Designing a minibinder against a Flavobacterium XRE-family regulator

Our target is a DNA-binding transcriptional regulator from Flavobacterium with an XRE-family helix-turn-helix domain.

Target sequence: MKSFNSILYQILGAKIKSRREELNMNQNELGQKVDIGRASISNIEKGRQKPPLSVIYKICHQLDVDVHSILPTYIEIENELKNENDSSFKKLFDHYDLDEQTQKEIDDLFKDL

Starting minibinder, 64 residues: SSKRKKKIVKELERELEEHDGKELTEEDLVKRLKENGFTEIQAIVIAKKLIITFKLRKSLRDGQ

The predicted pose of the binder on its target:
């Protein structure tokens, strides 16, 4: 199961990538502007590397965006974490070949928890 | 019955929370669920879902 921190940096990286592409800027160009190697930019965009806050500010400056538009909200992280867990439950139901009624019965047990 | 089944699931969820998930293994959960009217396959699936739900809530609570 993915964690809060993992999801946080995946969303952060996706927003950086999206904005960079809006500006028709490649990863090497962004890296040069913030004094970071292209491989590090790639890893940040994939959520594999967790940049310090100062680097996030430098990236936002070069991408001409507010830090608040790049940082994920708690609600965004929560929703994505729930989506990952829903996907995990679906895989679980598929693995055990549960029919739709049994899946609904199990889901109903959890509704009020 | 549906009431018994819902009661044991709620009780197991509480026990996971009370002991920070440290005193109930998946095997313990499966055993308890089977004693309360679930089939083995149902018990396995519900036990795994209880553990995943507990870990999700802890992750959200701790910001981890």
């Amino acid at each position: 199961m993915k964690s809060f921190n993992s999801i946080l940096y995946q969303i952060l990286g996706a927003k950086i990538k999206s904005r960079r592409e809006e500006l028709n800027m490649n990863q090497n160009e962004l890296g040069q502007k913030v004094d970071i190697g292209r491989a590090s930019i790639s890893n940040i965009e994939k959520g594999r590397q967790k940049p310090p806050l100062s680097v996030i500010y430098k990236i936002c400056h070069q991408l001409d965006v507010d830090v608040h538009s790049i940082l994920p909200t708690y609600i965004e992280i929560e929703n994505e974490l729930k989506n990952e867990n829903d996907s995990s439950f679906k895989k679980l139901f598929d693995h055990y070949d549960l029919d739709e009624q049994t899946q609904k019965e199990i889901d109903d047990l959890f509704k009020d928890l | 019955s549906s009431k018994r089944k819902k009661k044991i699931v709620k009780e197991l969820e509480r026990e996971l929370e009370e002991h920070d998930g440290k005193e109930l293994t998946e095997e313990d959960l499966v055993k308890r669920l089977k004693e309360n009217g679930f089939t083995e396959i149902q018990a396995i699936v519900i036990a795994k879902k209880l553990i995943i739900t507990f870990k999700l809530r802890k992750s959200l609570r701790d910001g981890q």

All the structures and binding effects we discuss are computed predictions, and none is an experimental measurement.

We begin with the binder mutant K5L/I44A/I46F, which is predicted to diminish binding sharply. In the starting design, K5 on the first helix only grazes the target's L109. On the third helix, I44 rests against target Y96, and I46 against target I106 and F110. Alanine may leave Y96 less covered, and phenylalanine may crowd its neighbors, but the mutant cannot be placed reliably on the target and we cannot single out a cause. The starting design remains the incumbent, the one each mutant is built from and compared with.

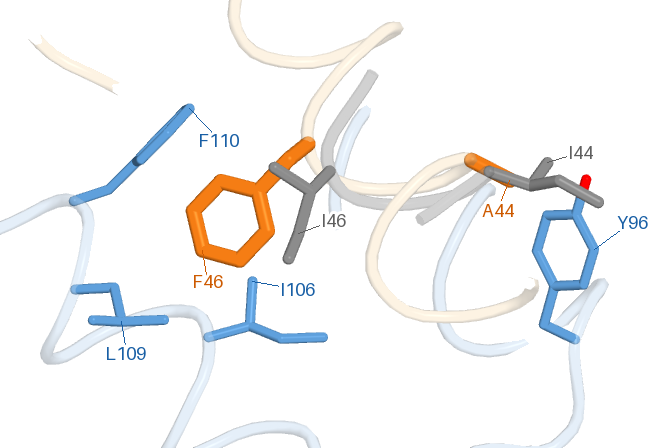
Binder substitutions I46F and I44A near target Y96, I106, L109 and F110, with old side chains in gray, new ones in orange and target residues in blue. In every panel, a dashed line is a polar contact in that particular model; the text counts only contacts that most of the models share.

With K6P/V45E/L50I, predicted binding falls steeply, and the model finds no dependable arrangement. The binder's K6 normally touches target L109 and forms a salt bridge with target D112, while its L50 meets target F110. Binder V45 sits in a hydrophobic patch made of the target's L92, F93, Y96, L98 and I106. Burying a carboxylate there should be costly, and proline tends to disrupt a helix, so we have at least two plausible causes. We keep the incumbent.

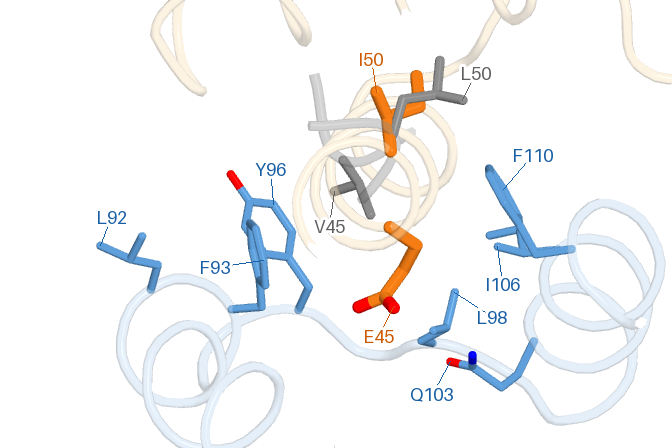
V45E and L50I, with target residues including F93, Y96, I106 and F110.

D62E is predicted to leave binding about the same. Neither acid makes a lasting target contact from this spot at the end of the binder's third helix. Elsewhere, binder I52 loses target N85, and binder Q64 loses its backbone hydrogen bonds to target S3 and F4, which suggests that these contacts count for little. The substitution is not kept.

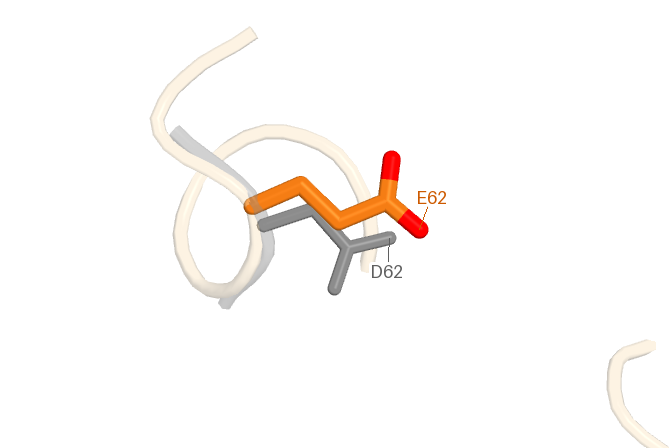
D62E, with no target residue near enough to be drawn.

The mutant V45Y/T53F/Q64T is expected to diminish binding greatly. Binder T53 originally brushes target F89 and F110, and Q64 bonds to the backbone near the target's N terminus. Tyrosine may be too large for the patch that holds V45, and phenylalanine may overfill the space at 53. With no trustworthy model of the complex, and with the substitutions made together, these remain guesses. The incumbent stands.

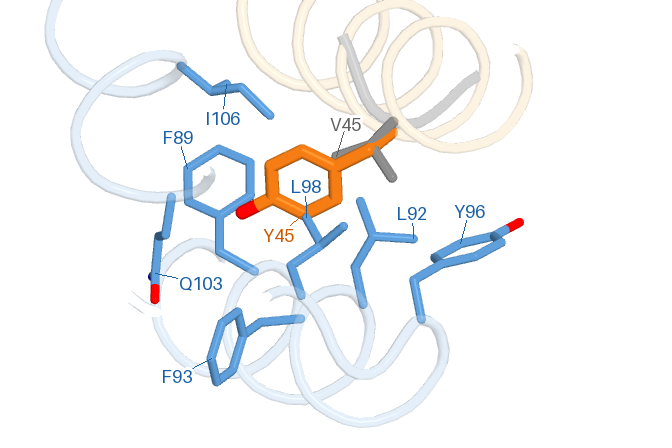
V45Y among target F89, L92, F93, Y96, L98, Q103 and I106.

Next, S2M/K49M/S59A is predicted to boost binding. On the binder's third helix, K49 lay against target F89 and F110 and formed a salt bridge with target D107. Methionine gives up that bridge, keeps both aromatic partners and adds target F93 and I106. A flexible, uncharged side chain plausibly suits these greasy surroundings better than lysine does.

Meanwhile binder M2 lightly touches target L109, where serine had no steady partner, and A59 trades serine's hydrogen bond to the backbone of target F4 for faint contact with F4 and L81. Binder V9 gains target L113 and binder I52 gains target S88, while V45 loses target L92 and I106. M49 offers the most appealing explanation, but the credit belongs to the set, and all three substitutions enter the new incumbent.

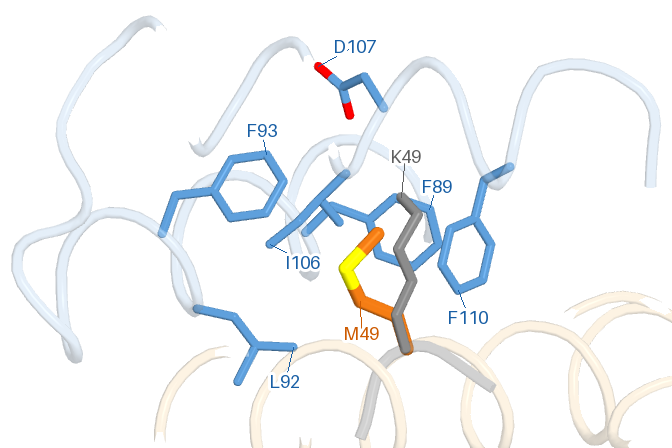
K49M, with target F89, L92, F93, I106, D107 and F110.

Q42E makes no appreciable difference to predicted binding. Glutamine, on the binder's third helix, just reaches target T102, and glutamate puts a negative charge close to target E105. We might expect repulsion, but any penalty appears small, and we retain glutamine.

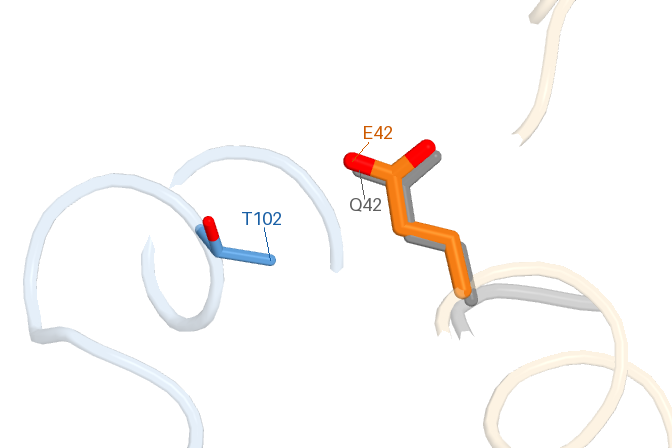
Q42E beside target T102.

For K55E, the prediction is a boost in binding. In the incumbent, this third-helix lysine only skims the target's M1. Glutamate settles against M1 more fully, and binder A59 now rests on target L81. No new salt bridge appears, so the gain may come from closer seating of this end of the helix. E55 is carried forward in the new incumbent.

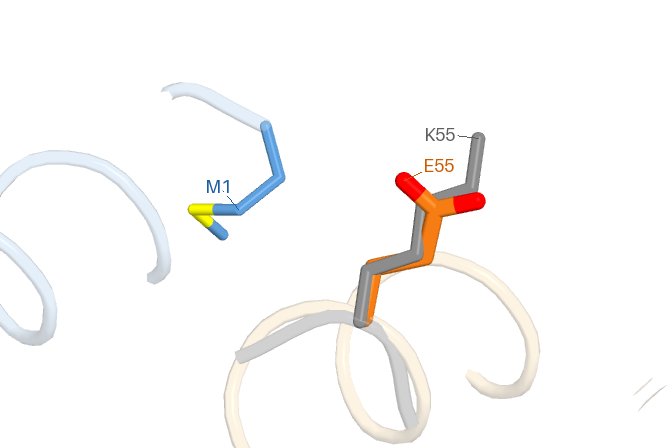
K55E beside target M1.

K10Y leaves predicted binding essentially unchanged. On the binder's first helix, lysine and tyrosine both lean against the target's last residue, L113. The ring finds no additional partner and seems to offer no more than the hydrocarbon stretch of lysine, so K10 stays.

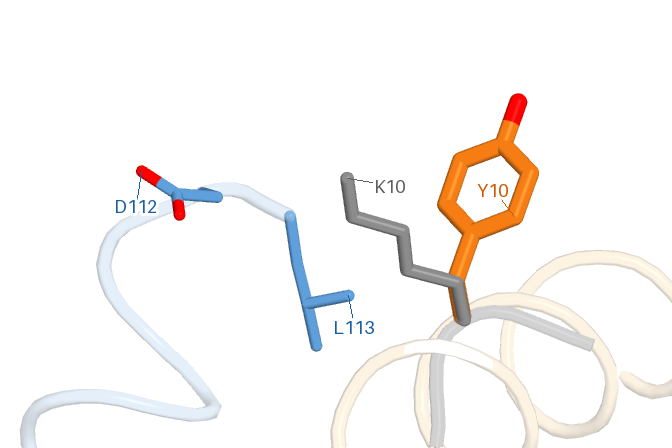
K10Y near target D112 and L113.

K48N is predicted to have little effect. The long lysine on the binder's third helix lies across target L92 and Y96, whereas the shorter asparagine keeps only L92. Apparently this particular contact with Y96 is dispensable, perhaps because binder I41, I44 and V45 also meet that ring. We keep the lysine.

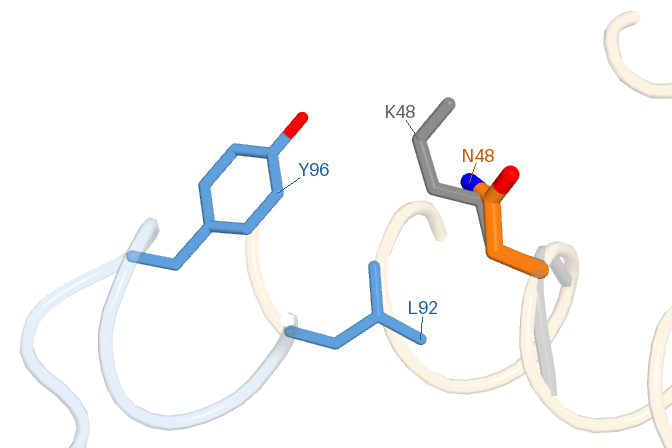
K48N, with target L92 and Y96.

Expected binding holds steady with I52M. One helical turn along the binder, isoleucine and methionine both contact target S88 and F89. The site seems to accept either a branched or a straight hydrophobic side chain, and the incumbent is unchanged.

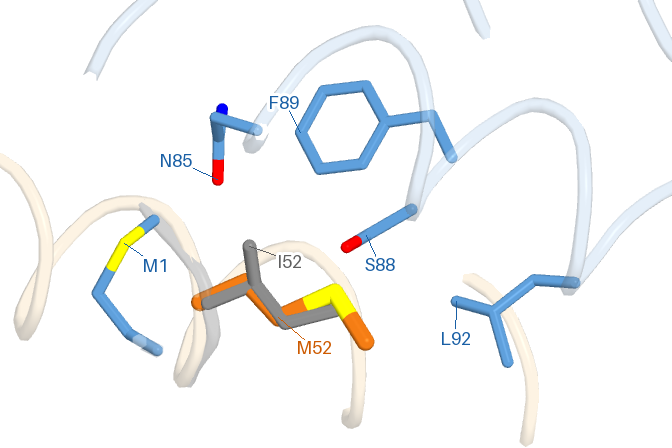
I52M, with target M1, N85, S88, F89 and L92.

R57H is predicted to boost binding. Late in the binder's third helix, the incumbent's arginine only brushes target L113, and histidine does the same, so local contacts do not explain the gain. The differences lie on the binder's first helix, where M2 settles onto target L109 and V9 moves from target L113 to L109 and F110. A shorter, mostly neutral residue may let the target's C-terminal end sit a little differently. This mutant becomes the incumbent.

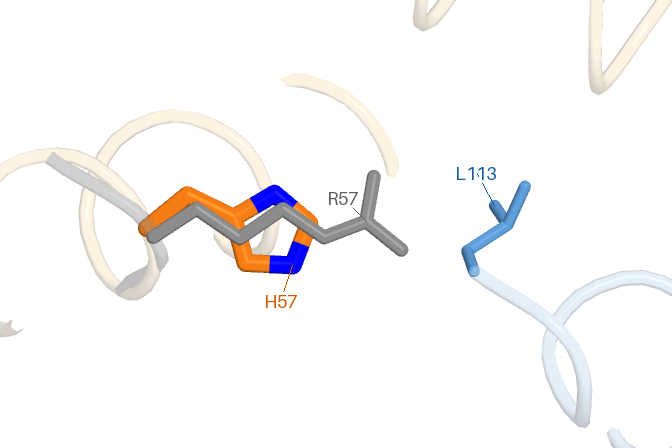
R57H beside target L113.

For E13M/T25S/I46T, predicted binding is about level with the incumbent. Binder position 13 touches target L113 as either glutamate or methionine, and position 25, in a loop, has no steady target partner either way. Threonine at 46 keeps target F110 but loses I106, while binder T53 gains F110 and binder V9 loses it. A smaller, somewhat polar residue thus seems tolerable at 46 in this company. None of these substitutions is adopted.

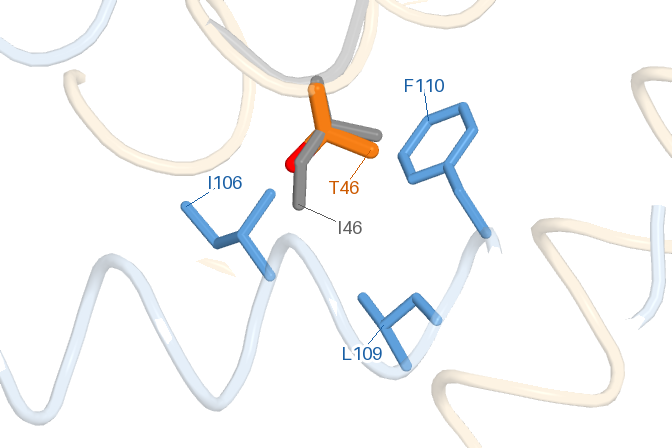
I46T, with target I106, L109 and F110.

D62E, now made on the current incumbent, is predicted to be neutral. This time the binder's longer glutamate just reaches target S3 and F4, where aspartate has no steady contact. So light a touch seems to add little, and D62 remains.

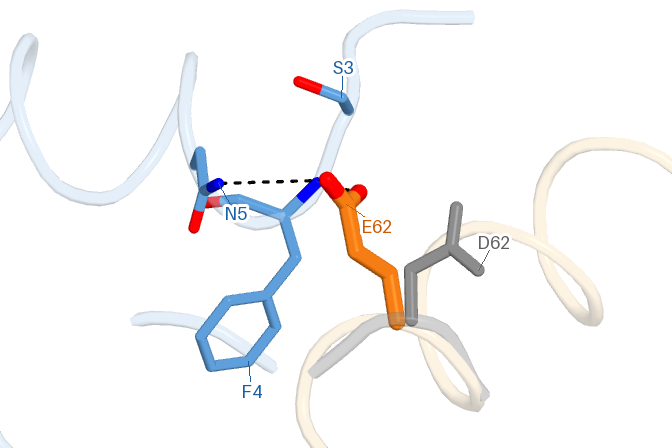
D62E near target S3, F4 and N5.

L60Y is predicted to diminish binding severely. Leucine, near the end of the binder's third helix, rests against target E78. Tyrosine keeps that contact, adds a hydrogen bond to E78 and reaches target F4 and L81, while binder A59 loses its hold on L81. The ring may push the helix end out of its preferred seat, though the contacts alone do not account for so large a drop. Notice that added contacts need not mean a better design. We keep leucine.

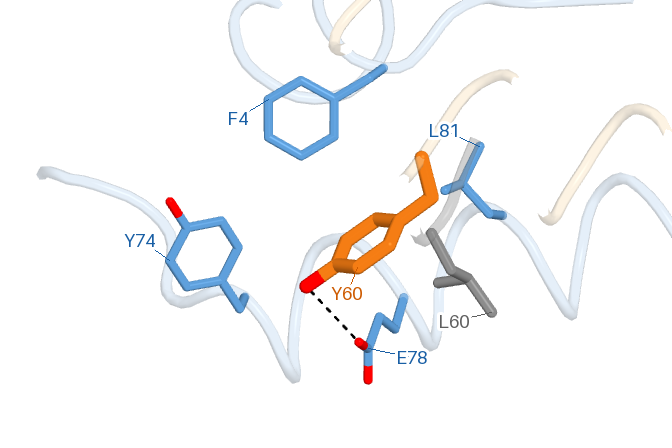
L60Y among target F4, Y74, E78 and L81.

Returning to Q42E on this incumbent, we find predicted binding unmoved. As before, the binder exchanges a light touch on target T102 for a like charge near target E105. Both backgrounds tolerate the acid, but nothing argues for adopting it.

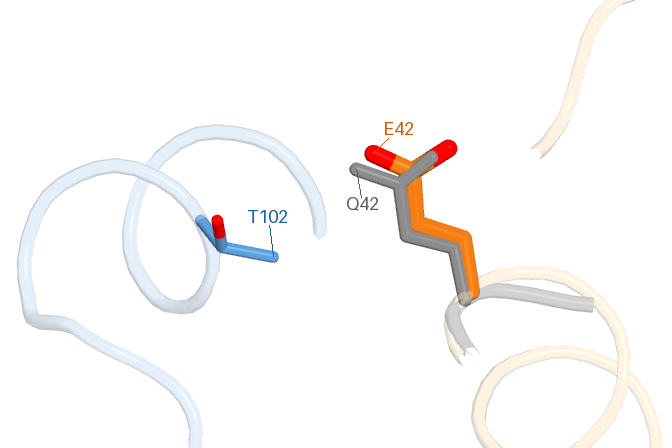
Q42E next to target T102.

E13M/L29M/I46T yields much the same predicted binding as the incumbent. Binder M13 preserves the contact with target L113, and position 29, on the second helix, has no lasting target contact before or after. T46 again keeps target F110 and gives up I106, and binder V9 again loses F110. Binder Q42 now meets target T102 and I106, and binder K5 meets target L109, which may offset those losses. The incumbent stays.

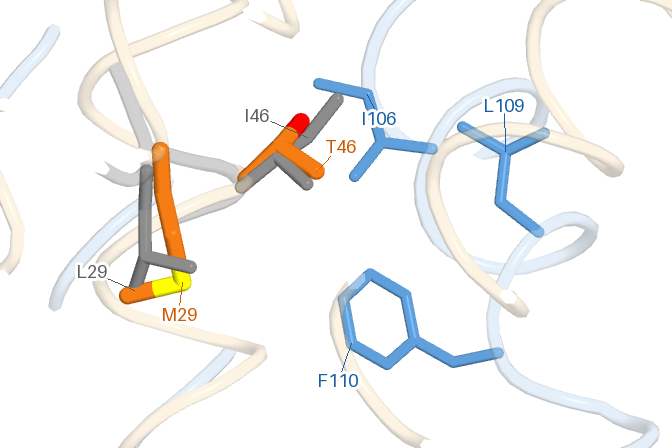
I46T and L29M, with target I106, L109 and F110.

F38Y/I46E/L56I brings a large predicted loss of binding, and no credible placement on the target emerges. In the incumbent, the binder's loop residue F38 touches target L109, I46 touches target I106 and F110, and L56 lies along target L81, K82 and N85. Since threonine seems tolerated at 46, a full charge against that hydrophobic surface is a reasonable suspect. The added hydroxyl at 38 or the altered branching at 56 could also contribute. We discard this mutant.

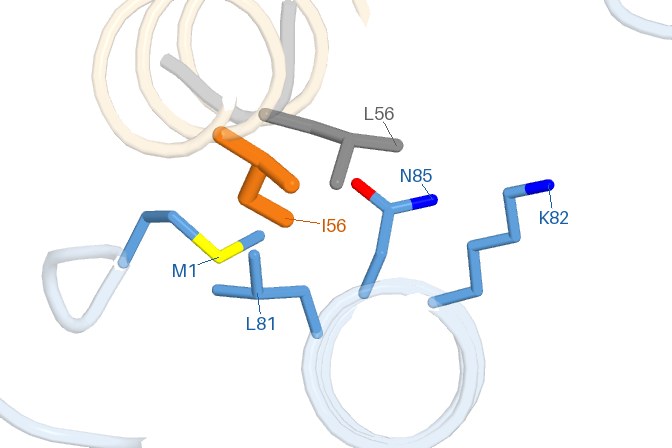
L56I near target M1, L81, K82 and N85, with the mutant overlaid on the earlier design's pose.

Our best design, then, is S2M/K49M/K55E/R57H/S59A. It is predicted to bind far better than the starting design, and its interface is modelled with confidence.

Final sequence: SMKRKKKIVKELERELEEHDGKELTEEDLVKRLKENGFTEIQAIVIAKMLIITFELHKALRDGQ

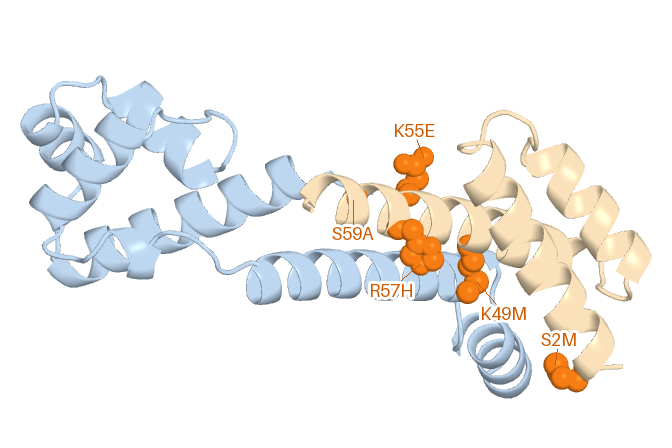
The whole final complex, with the target in pale blue, the binder in pale orange and side chains that differ from the start as orange spheres.

So what does this target want? The predictions favor hydrophobic coverage of its F89, L92, F93, Y96, L98, I106 and F110, supplied mainly by the binder's third helix. That means compact valine at 45, flexible methionine at 49 even at the cost of a salt bridge, and aliphatic residues at 41, 44, 46, 50 and 52, although not all were tested individually. Binder M2, K6, V9 and F38 cover target L109, while K10 and E13 meet target L113. Farther along the third helix, the predictions favor glutamate at 55 against target M1 and histidine over arginine at 57, with L56, A59 and L60 lining the target's helix from E78 to N85.

Binder positions 10, 42, 48 and 62 appear forgiving of the substitutions tried. The clearest thing to avoid is tyrosine at 60. The predictions also argue against acids or large aromatic rings at 45 and 46, and against proline in the first helix, though those warnings come only from mutants with several substitutions at once.